Researcher: The surface this binder covers is a largely hydrophobic patch, formed by several helices and edged by loops with acidic residues, on a putative skeletal muscle troponin C from Entamoeba.

The target sequence is MTEADIKQVFDMIDTDHSGYLDIDEFVKACSQLIEGCEKESAVALFHMSDENGDGKMDFNEFKNMIEFYLKNSEEEDPYVLLFKRCDVNGDGVLDKKEVFDILQSIDPKITIQDVNETFDIYDTDKNGSLDFDEYMKMVEDIKSQ

The starting design, a 90-residue minibinder, is GRSKKFDKYAKEIKEIAKKGKGQFRKLIDVIDEIIEEIKNETEDYSEEELEILFKLMVIALRNLKNPYHKIIIAFYLKAFKIAVEKKFNQ

In silico complex, binder last:
């Protein structure tokens, strides 16, 4: 899919031609062909792409989202992919909110209380963030419940 | 069918759908090849053949295990629909 193809898809979703997708347009577009697509996954993907939090996704953000998954196409573990996506500066850590957003996007039954109870176990230096190894240990323990 | 490649792609997409796991890159590559052939008119697909391929691609998409991979494939299928519409002026 070329950049021009991505632009045509973006313009089809952007029905009012504002140059931006809002969360409702994006979630609707994600759900049309996907039986069992969870709304939470589409919402999380939108928020990861909307770094300034204004509720809008421009074309470059949309393209960069697609290109990230193409570049990482051999990785099948959604928890690993999401860690890489959220670690924008590549410093290898995520804060509690980022970890909660990732976990809830894959398993919507996860609550902030679940994260609060388990995050402190794996945040060994108590700096409010997990590195990749700590994050994956937490993920493995949650999945084994 | 009219297309020399229709049976090949239909078989390949069915195998992708059957396996489900680990098929994201392979499904992208097949969809991209077909989109390119439609746009460049290098294969003589009928509208009926493309509709069958689309339905098989949707089945393959639904059998993927990673929800973000499903979302990305859904956008590829929208690009496929656009290419088909342009070919047949719909």

How do they fit together?

Modeller: All structures and outcomes here are computed, with nothing measured at the bench. The binder lays helix 4 across the patch, presenting Tyr68, Ile71, Ile72, Phe75, Tyr76, Lys78 and Ile82. Helix 2 reaches the target's N-terminus and its stretch from Tyr69 to Ser73, while helix 3 meets the target loop around Ile34.

Researcher: With the starting design as the reference, what does Q23E/F24L do?

Modeller: It underperforms badly in silico. In binder helix 2, Gln23 only grazes target Glu76, while Phe24 rests against target Tyr69 and Ser73. The mutant cannot be placed reliably, so its contacts are unknown. Leucine may cover the tyrosine less well, and the new glutamate may repel Glu76.

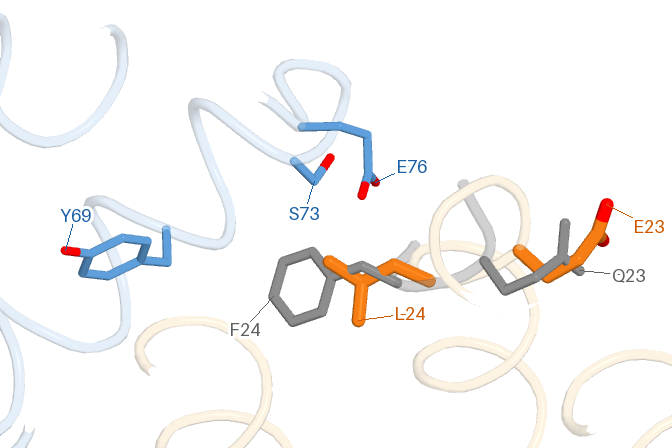
Q23E/F24L is overlaid on the reference pose near target Tyr69, Ser73 and Glu76, with old side chains gray, new ones orange and target residues blue. These views use one predicted model apiece and draw its polar contacts as dashes; only those that persist from model to model count as bonds in the text.

Researcher: What about K14I/K78I?

Modeller: Predicted affinity is far lower, with no dependable binding mode. Binder Lys14, in helix 1, has no lasting target contact. Lys78 lies against target Val9, Met12 and Ala29 and hydrogen-bonds to Gln32. Beta-branched isoleucine may fit that helical site poorly, or the helix 1 substitution may disturb the binder itself.

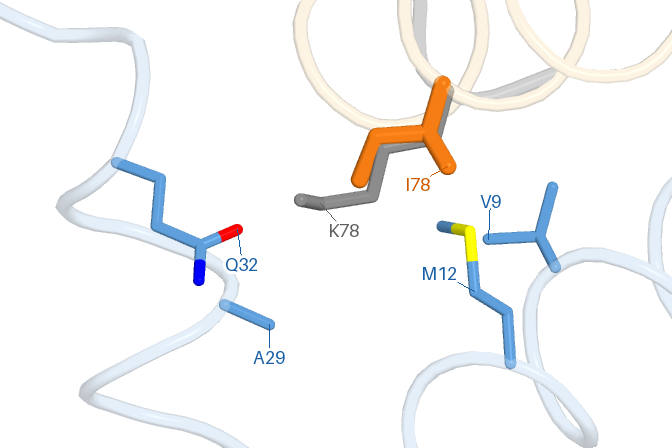
K78I is overlaid on the reference pose beside target Val9, Met12, Ala29 and Gln32.

Researcher: How does F24L/A79P fare?

Modeller: It is expected to be a much weaker binder, and its placement is uncertain. Besides removing the Phe24 ring, it replaces binder Ala79, which touches target Met1. Proline lacks the backbone hydrogen-bond donor a helix needs, so it could distort helix 4.

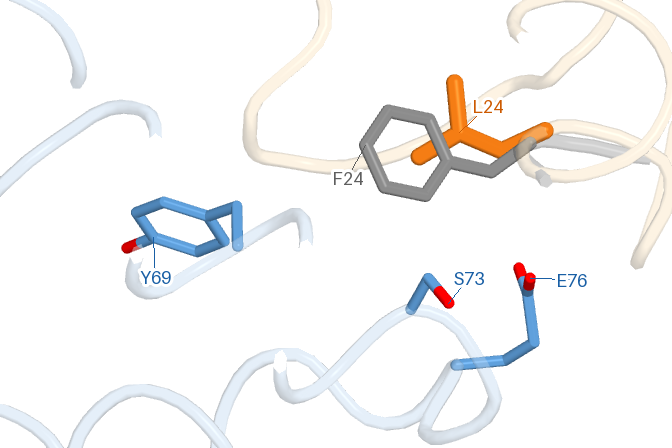
F24L is superimposed on the reference pose near target Tyr69, Ser73 and Glu76.

Researcher: And F54Y/N66H?

Modeller: This mutant underperforms in silico by a wide margin. Binder Phe54, in helix 3, contacts target Leu33. Asn66, in the loop before helix 4, hydrogen-bonds to the backbone of target Glu76 and touches Pro78. No clear complex emerges; perhaps the added hydroxyl suits a nonpolar contact poorly, or histidine cannot reproduce the hydrogen bond's geometry.

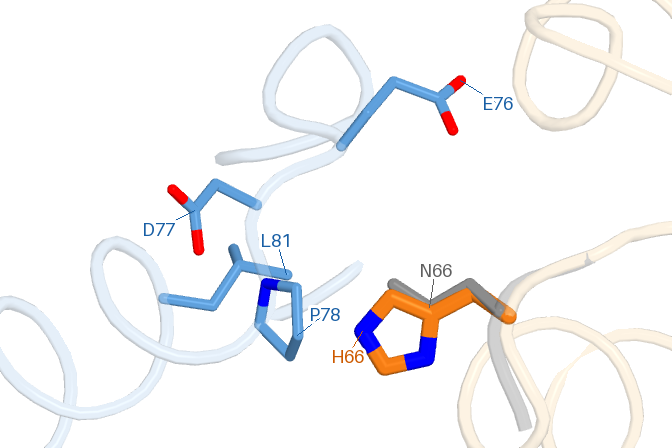
N66H is shown with target Glu76, Asp77, Pro78 and Leu81.

Researcher: What happens with D32L/K70W?

Modeller: Its predicted affinity is much lower. In the reference, binder Asp32 in helix 2 hydrogen-bonds to the backbone of target Met1, and Lys70 in helix 4 leans on target Ile34. Tryptophan could crowd that loop, but without a trustworthy arrangement the cause stays open.

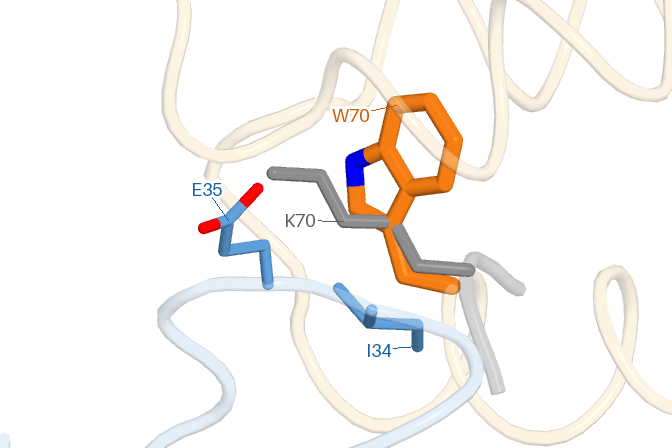
K70W appears beside target Ile34 and Glu35.

Researcher: How does F54I/F75H compare?

Modeller: A far weaker binder is expected, with no settled position on the target. Binder Phe75 sits in a pocket of target Val9, Ile13, Phe26, Cys30, Phe62, Met65 and Ile66. Burying a smaller, polar histidine there is probably costly, although isoleucine at binder position 54 may also alter the contact with target Leu33.

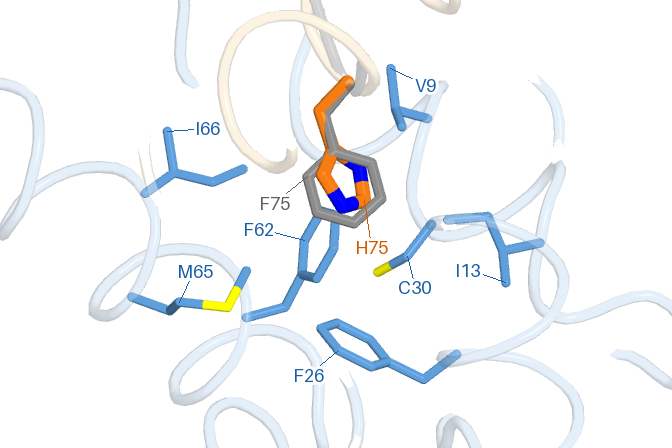
F75H is laid onto the reference pose among target residues including Ile13, Phe26, Phe62 and Met65.

Researcher: What is the prediction for R62I/F75Y?

Modeller: It underperforms heavily in silico, and its geometry is unresolved. Binder Arg62, in helix 3, forms a salt bridge with target Glu35 and a hydrogen bond to the Leu33 backbone. An isoleucine side chain can make neither. Tyrosine at binder position 75 would also bring a hydroxyl into the nonpolar pocket, so either substitution could be responsible.

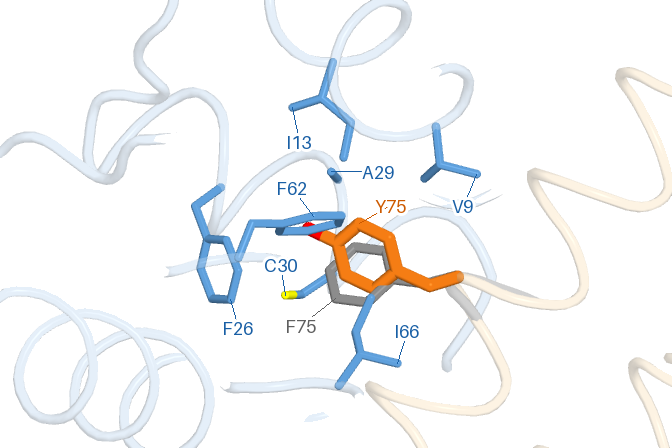
F75Y is overlaid on the reference pose near target Val9, Phe26, Ala29 and Phe62.

Researcher: And F24L/L77F?

Modeller: Predicted affinity is far lower. Binder Leu24 still touches target Ser73 but loses Tyr69. In helix 4, Leu77 meets target Leu33, whereas Phe77 finds no steady partner. The binder also shifts, and its Arg25, Arg62 and Asn66 lose their packing against target Ser73, Glu35 and Pro78, respectively. The recurring F24L looks suspect, though it never appears alone.

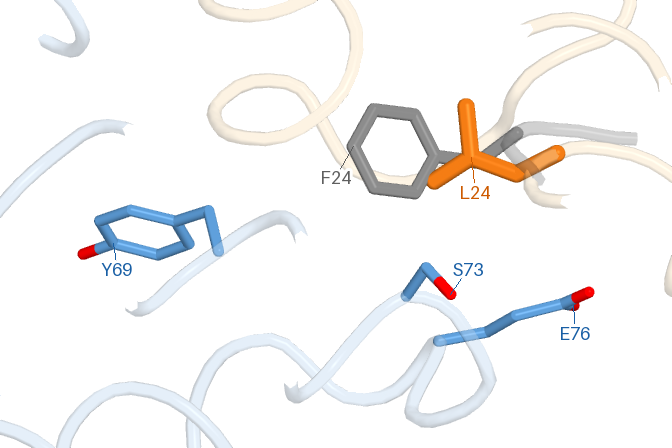
F24L is shown beside target Tyr69, Ser73 and Glu76.

Researcher: What does R25L/K39L give?

Modeller: It is expected to bind much more weakly. Both sites are in binder helix 2, where Arg25 contacts target Ser73 and Lys39 forms a salt bridge with target Asp5. The mutant has no convincing placement. Leucines plausibly suit these polar partners poorly, and removing positive charge may lessen attraction to an acidic target.

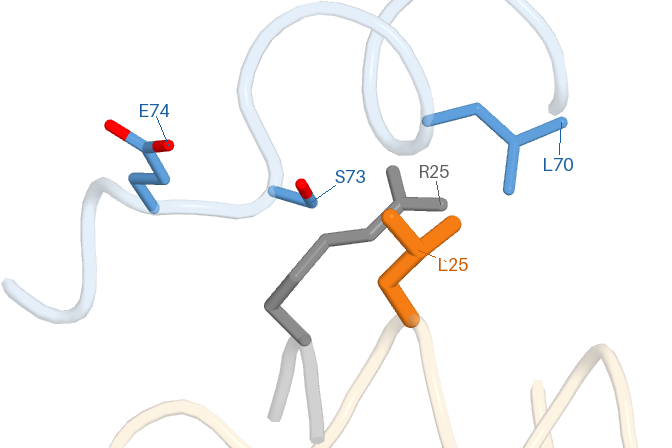
R25L appears with target Leu70, Ser73 and Glu74.

Researcher: How about F24V/R62K?

Modeller: In silico it underperforms severely, leaving its contacts undefined. Valine at binder position 24 is probably too short to replace the ring against target Tyr69. Lysine at 62 retains the charge that pairs with target Glu35, making valine the likelier cause, although this pair cannot separate them.

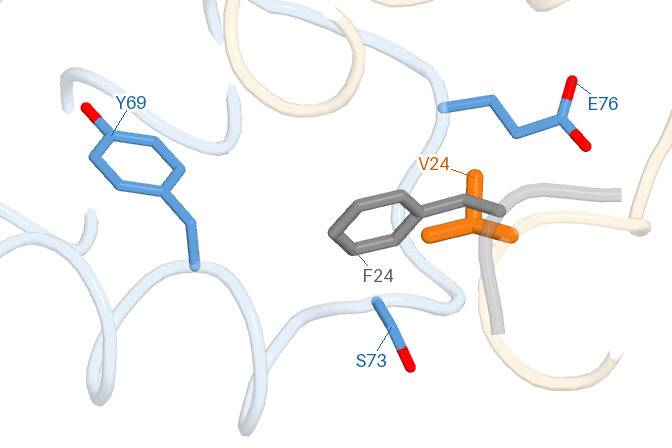
F24V is drawn near target Tyr69, Ser73 and Glu76.

Researcher: Where does F75L/I82N land?

Modeller: Its predicted affinity is much lower, and no reliable complex results. Leucine would fill less of the pocket around binder Phe75. Further along helix 4, Ile82 covers target Gln8, Val9 and Met12, a mostly nonpolar spot that asparagine probably matches poorly.

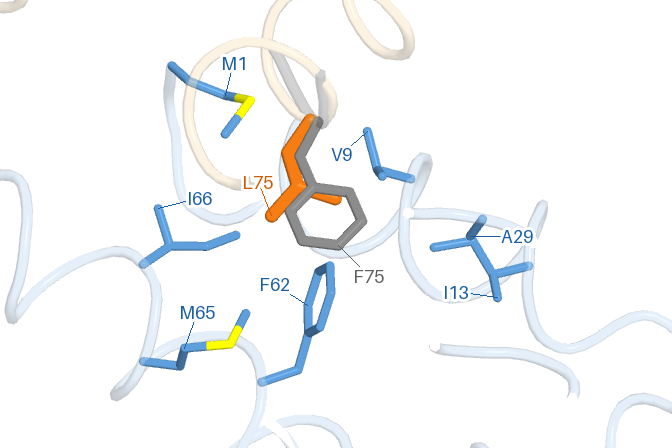
F75L is superimposed on the reference pose among target Val9, Ile13, Phe62, Met65 and Ile66.

Researcher: What about F75T/K78E?

Modeller: This is expected to be a far weaker binder, of uncertain orientation. Threonine would leave much of the space held by binder Phe75 empty. Glutamate at 78 offers less hydrocarbon than lysine to target Val9 and Met12, and adds negative charge facing an acidic protein. Both could contribute.

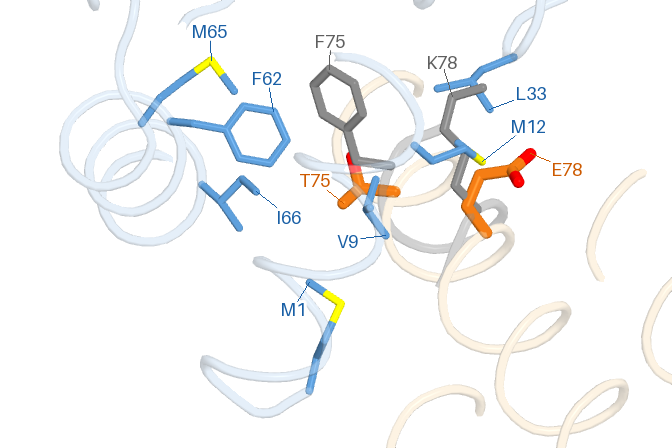
F75T/K78E is shown with target residues including Val9, Met12, Leu33 and Phe62.

Researcher: And R25F/Y76R?

Modeller: It greatly underperforms the reference in silico. Binder Arg25 borders target Ser73, and Tyr76 lies over target Met1 and Leu70. The new contacts cannot be read, but exchanging charge for a ring at a polar site, and a ring for charge at a nonpolar one, may mismatch both.

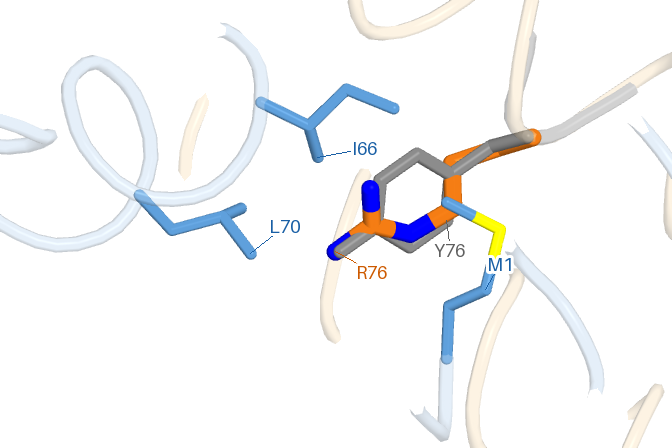
Y76R is laid onto the reference pose by target Met1, Ile66 and Leu70.

Researcher: How does Y68F/K78L fare?

Modeller: It outperforms the reference in silico and takes its place. Both sites are in binder helix 4. Phe68 gives up tyrosine's hydrogen bond to target Ser105, keeps Ser41, Leu45, Tyr69 and Leu82, and adds Ala44, Met48 and Ile106. Leu78 keeps target Val9 and Met12, trading Ala29 and the Gln32 hydrogen bond for Ile13 and Ile34.

Nearby, binder Phe54 gains target Ile34, binder Leu61 gains target Cys37, and binder Leu77 switches from target Leu33 to Ile34. Broader hydrophobic packing seems to outweigh the lost hydrogen bonds, though neither substitution can take sole credit. Leucine may suit position 78 better than isoleucine does, but their accompanying substitutions differ.

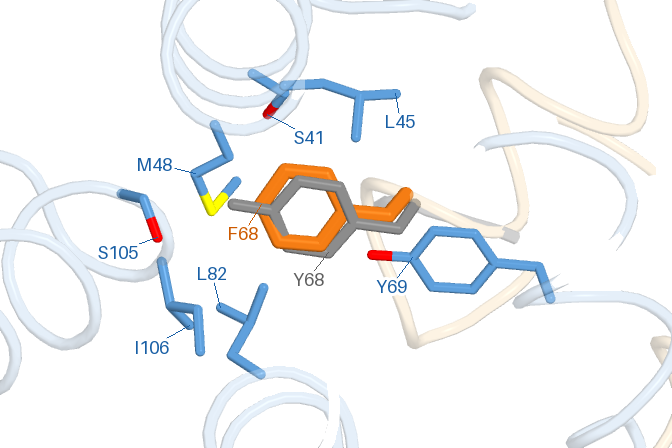
Y68F appears among target Ser41, Leu45, Met48, Tyr69, Leu82, Ser105 and Ile106.

Researcher: On that reference, what does D32L/A74K do?

Modeller: Predicted affinity is far lower, with no credible placement. Binder Ala74, in helix 4, sits against target Ile34, where a long, charged lysine may not fit. Leucine at 32 also cannot make aspartate's hydrogen bond to target Met1, but this mutant does not show whether that matters.

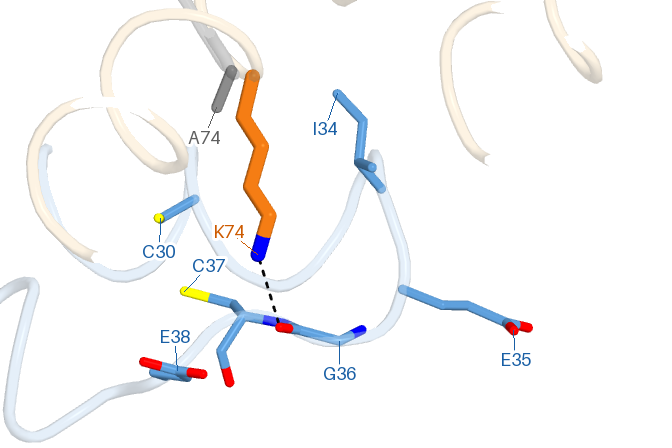
A74K is shown near target Cys30 and the stretch from Ile34 to Glu38.

Researcher: What about D32G/R62K?

Modeller: It is expected to be a stronger binder, and becomes the reference with Y68F/K78L retained. Binder Gly32 has no steady target contact, so the bond to target Met1 appears dispensable. Lys62 preserves arginine's salt bridge to target Glu35 and its contact with Gly36, and adds packing against Glu35. That may help, but these small differences do not fully explain the gain or assign it to either substitution. The result also points toward valine as the problem in F24V/R62K, albeit on a different background.

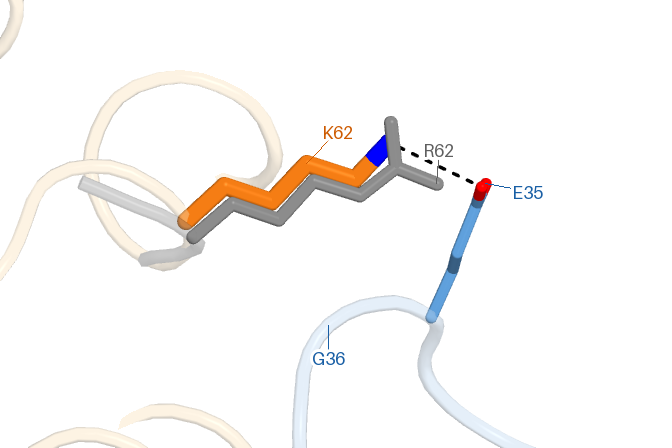
R62K is drawn beside target Glu35 and Gly36.

Researcher: And Y76H/K86R?

Modeller: That mutant underperforms sharply in silico, has no well-defined binding mode, and is not kept. In binder helix 4, Tyr76 covers target Met1 and Leu70, whereas Lys86 merely brushes target Gln8. Since K86R conserves charge at a marginal contact, the smaller, more polar histidine is the likelier cause.

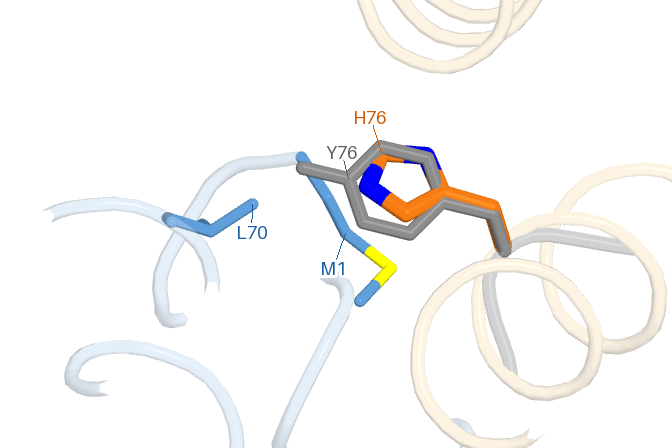
Y76H is overlaid on the reference pose next to target Met1 and Leu70.

Researcher: Which design is best overall?

Modeller: The one carrying D32G/R62K/Y68F/K78L. Its predicted affinity is far higher than the starting design's, and its interface is modelled with confidence.

Its sequence is GRSKKFDKYAKEIKEIAKKGKGQFRKLIDVIGEIIEEIKNETEDYSEEELEILFKLMVIALKNLKNPFHKIIIAFYLLAFKIAVEKKFNQ

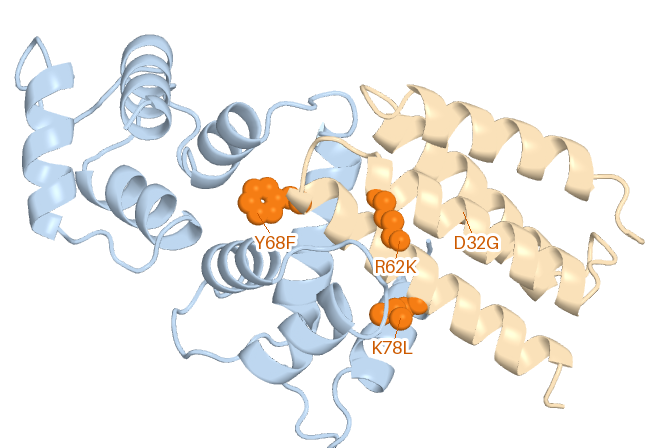
The whole final complex shows the target in pale blue and the binder in pale orange, with orange spheres for side chains that differ from the start.

Researcher: What does this target want from a binder?

Modeller: The predictions favor a continuous hydrophobic face on binder helix 4, although paired substitutions make each positional preference an inference. Phe75 fills the central pocket, supported by Ile71, Ile72 and Ile82. Phenylalanine at 68 and leucine at 78 extend that face, while Tyr76 covers target Met1 and Leu70. On helix 2, binder Phe24 supplies a ring against target Tyr69.

At the rim, the predictions favor polar partners: binder Lys39 for target Asp5, Lys62 for target Glu35, Arg25 for target Ser73, and Asn66 for the backbone of target Glu76. Binder position 32 needs no target contact.

They argue against polar or smaller side chains at binder positions 75 and 82, replacing Tyr76 with histidine or arginine, losing the ring at 24, and stripping positive charge from the rim. Within helix 4, they also suggest avoiding extra bulk at 70, 74 or 77, negative charge at 78, and proline at 79.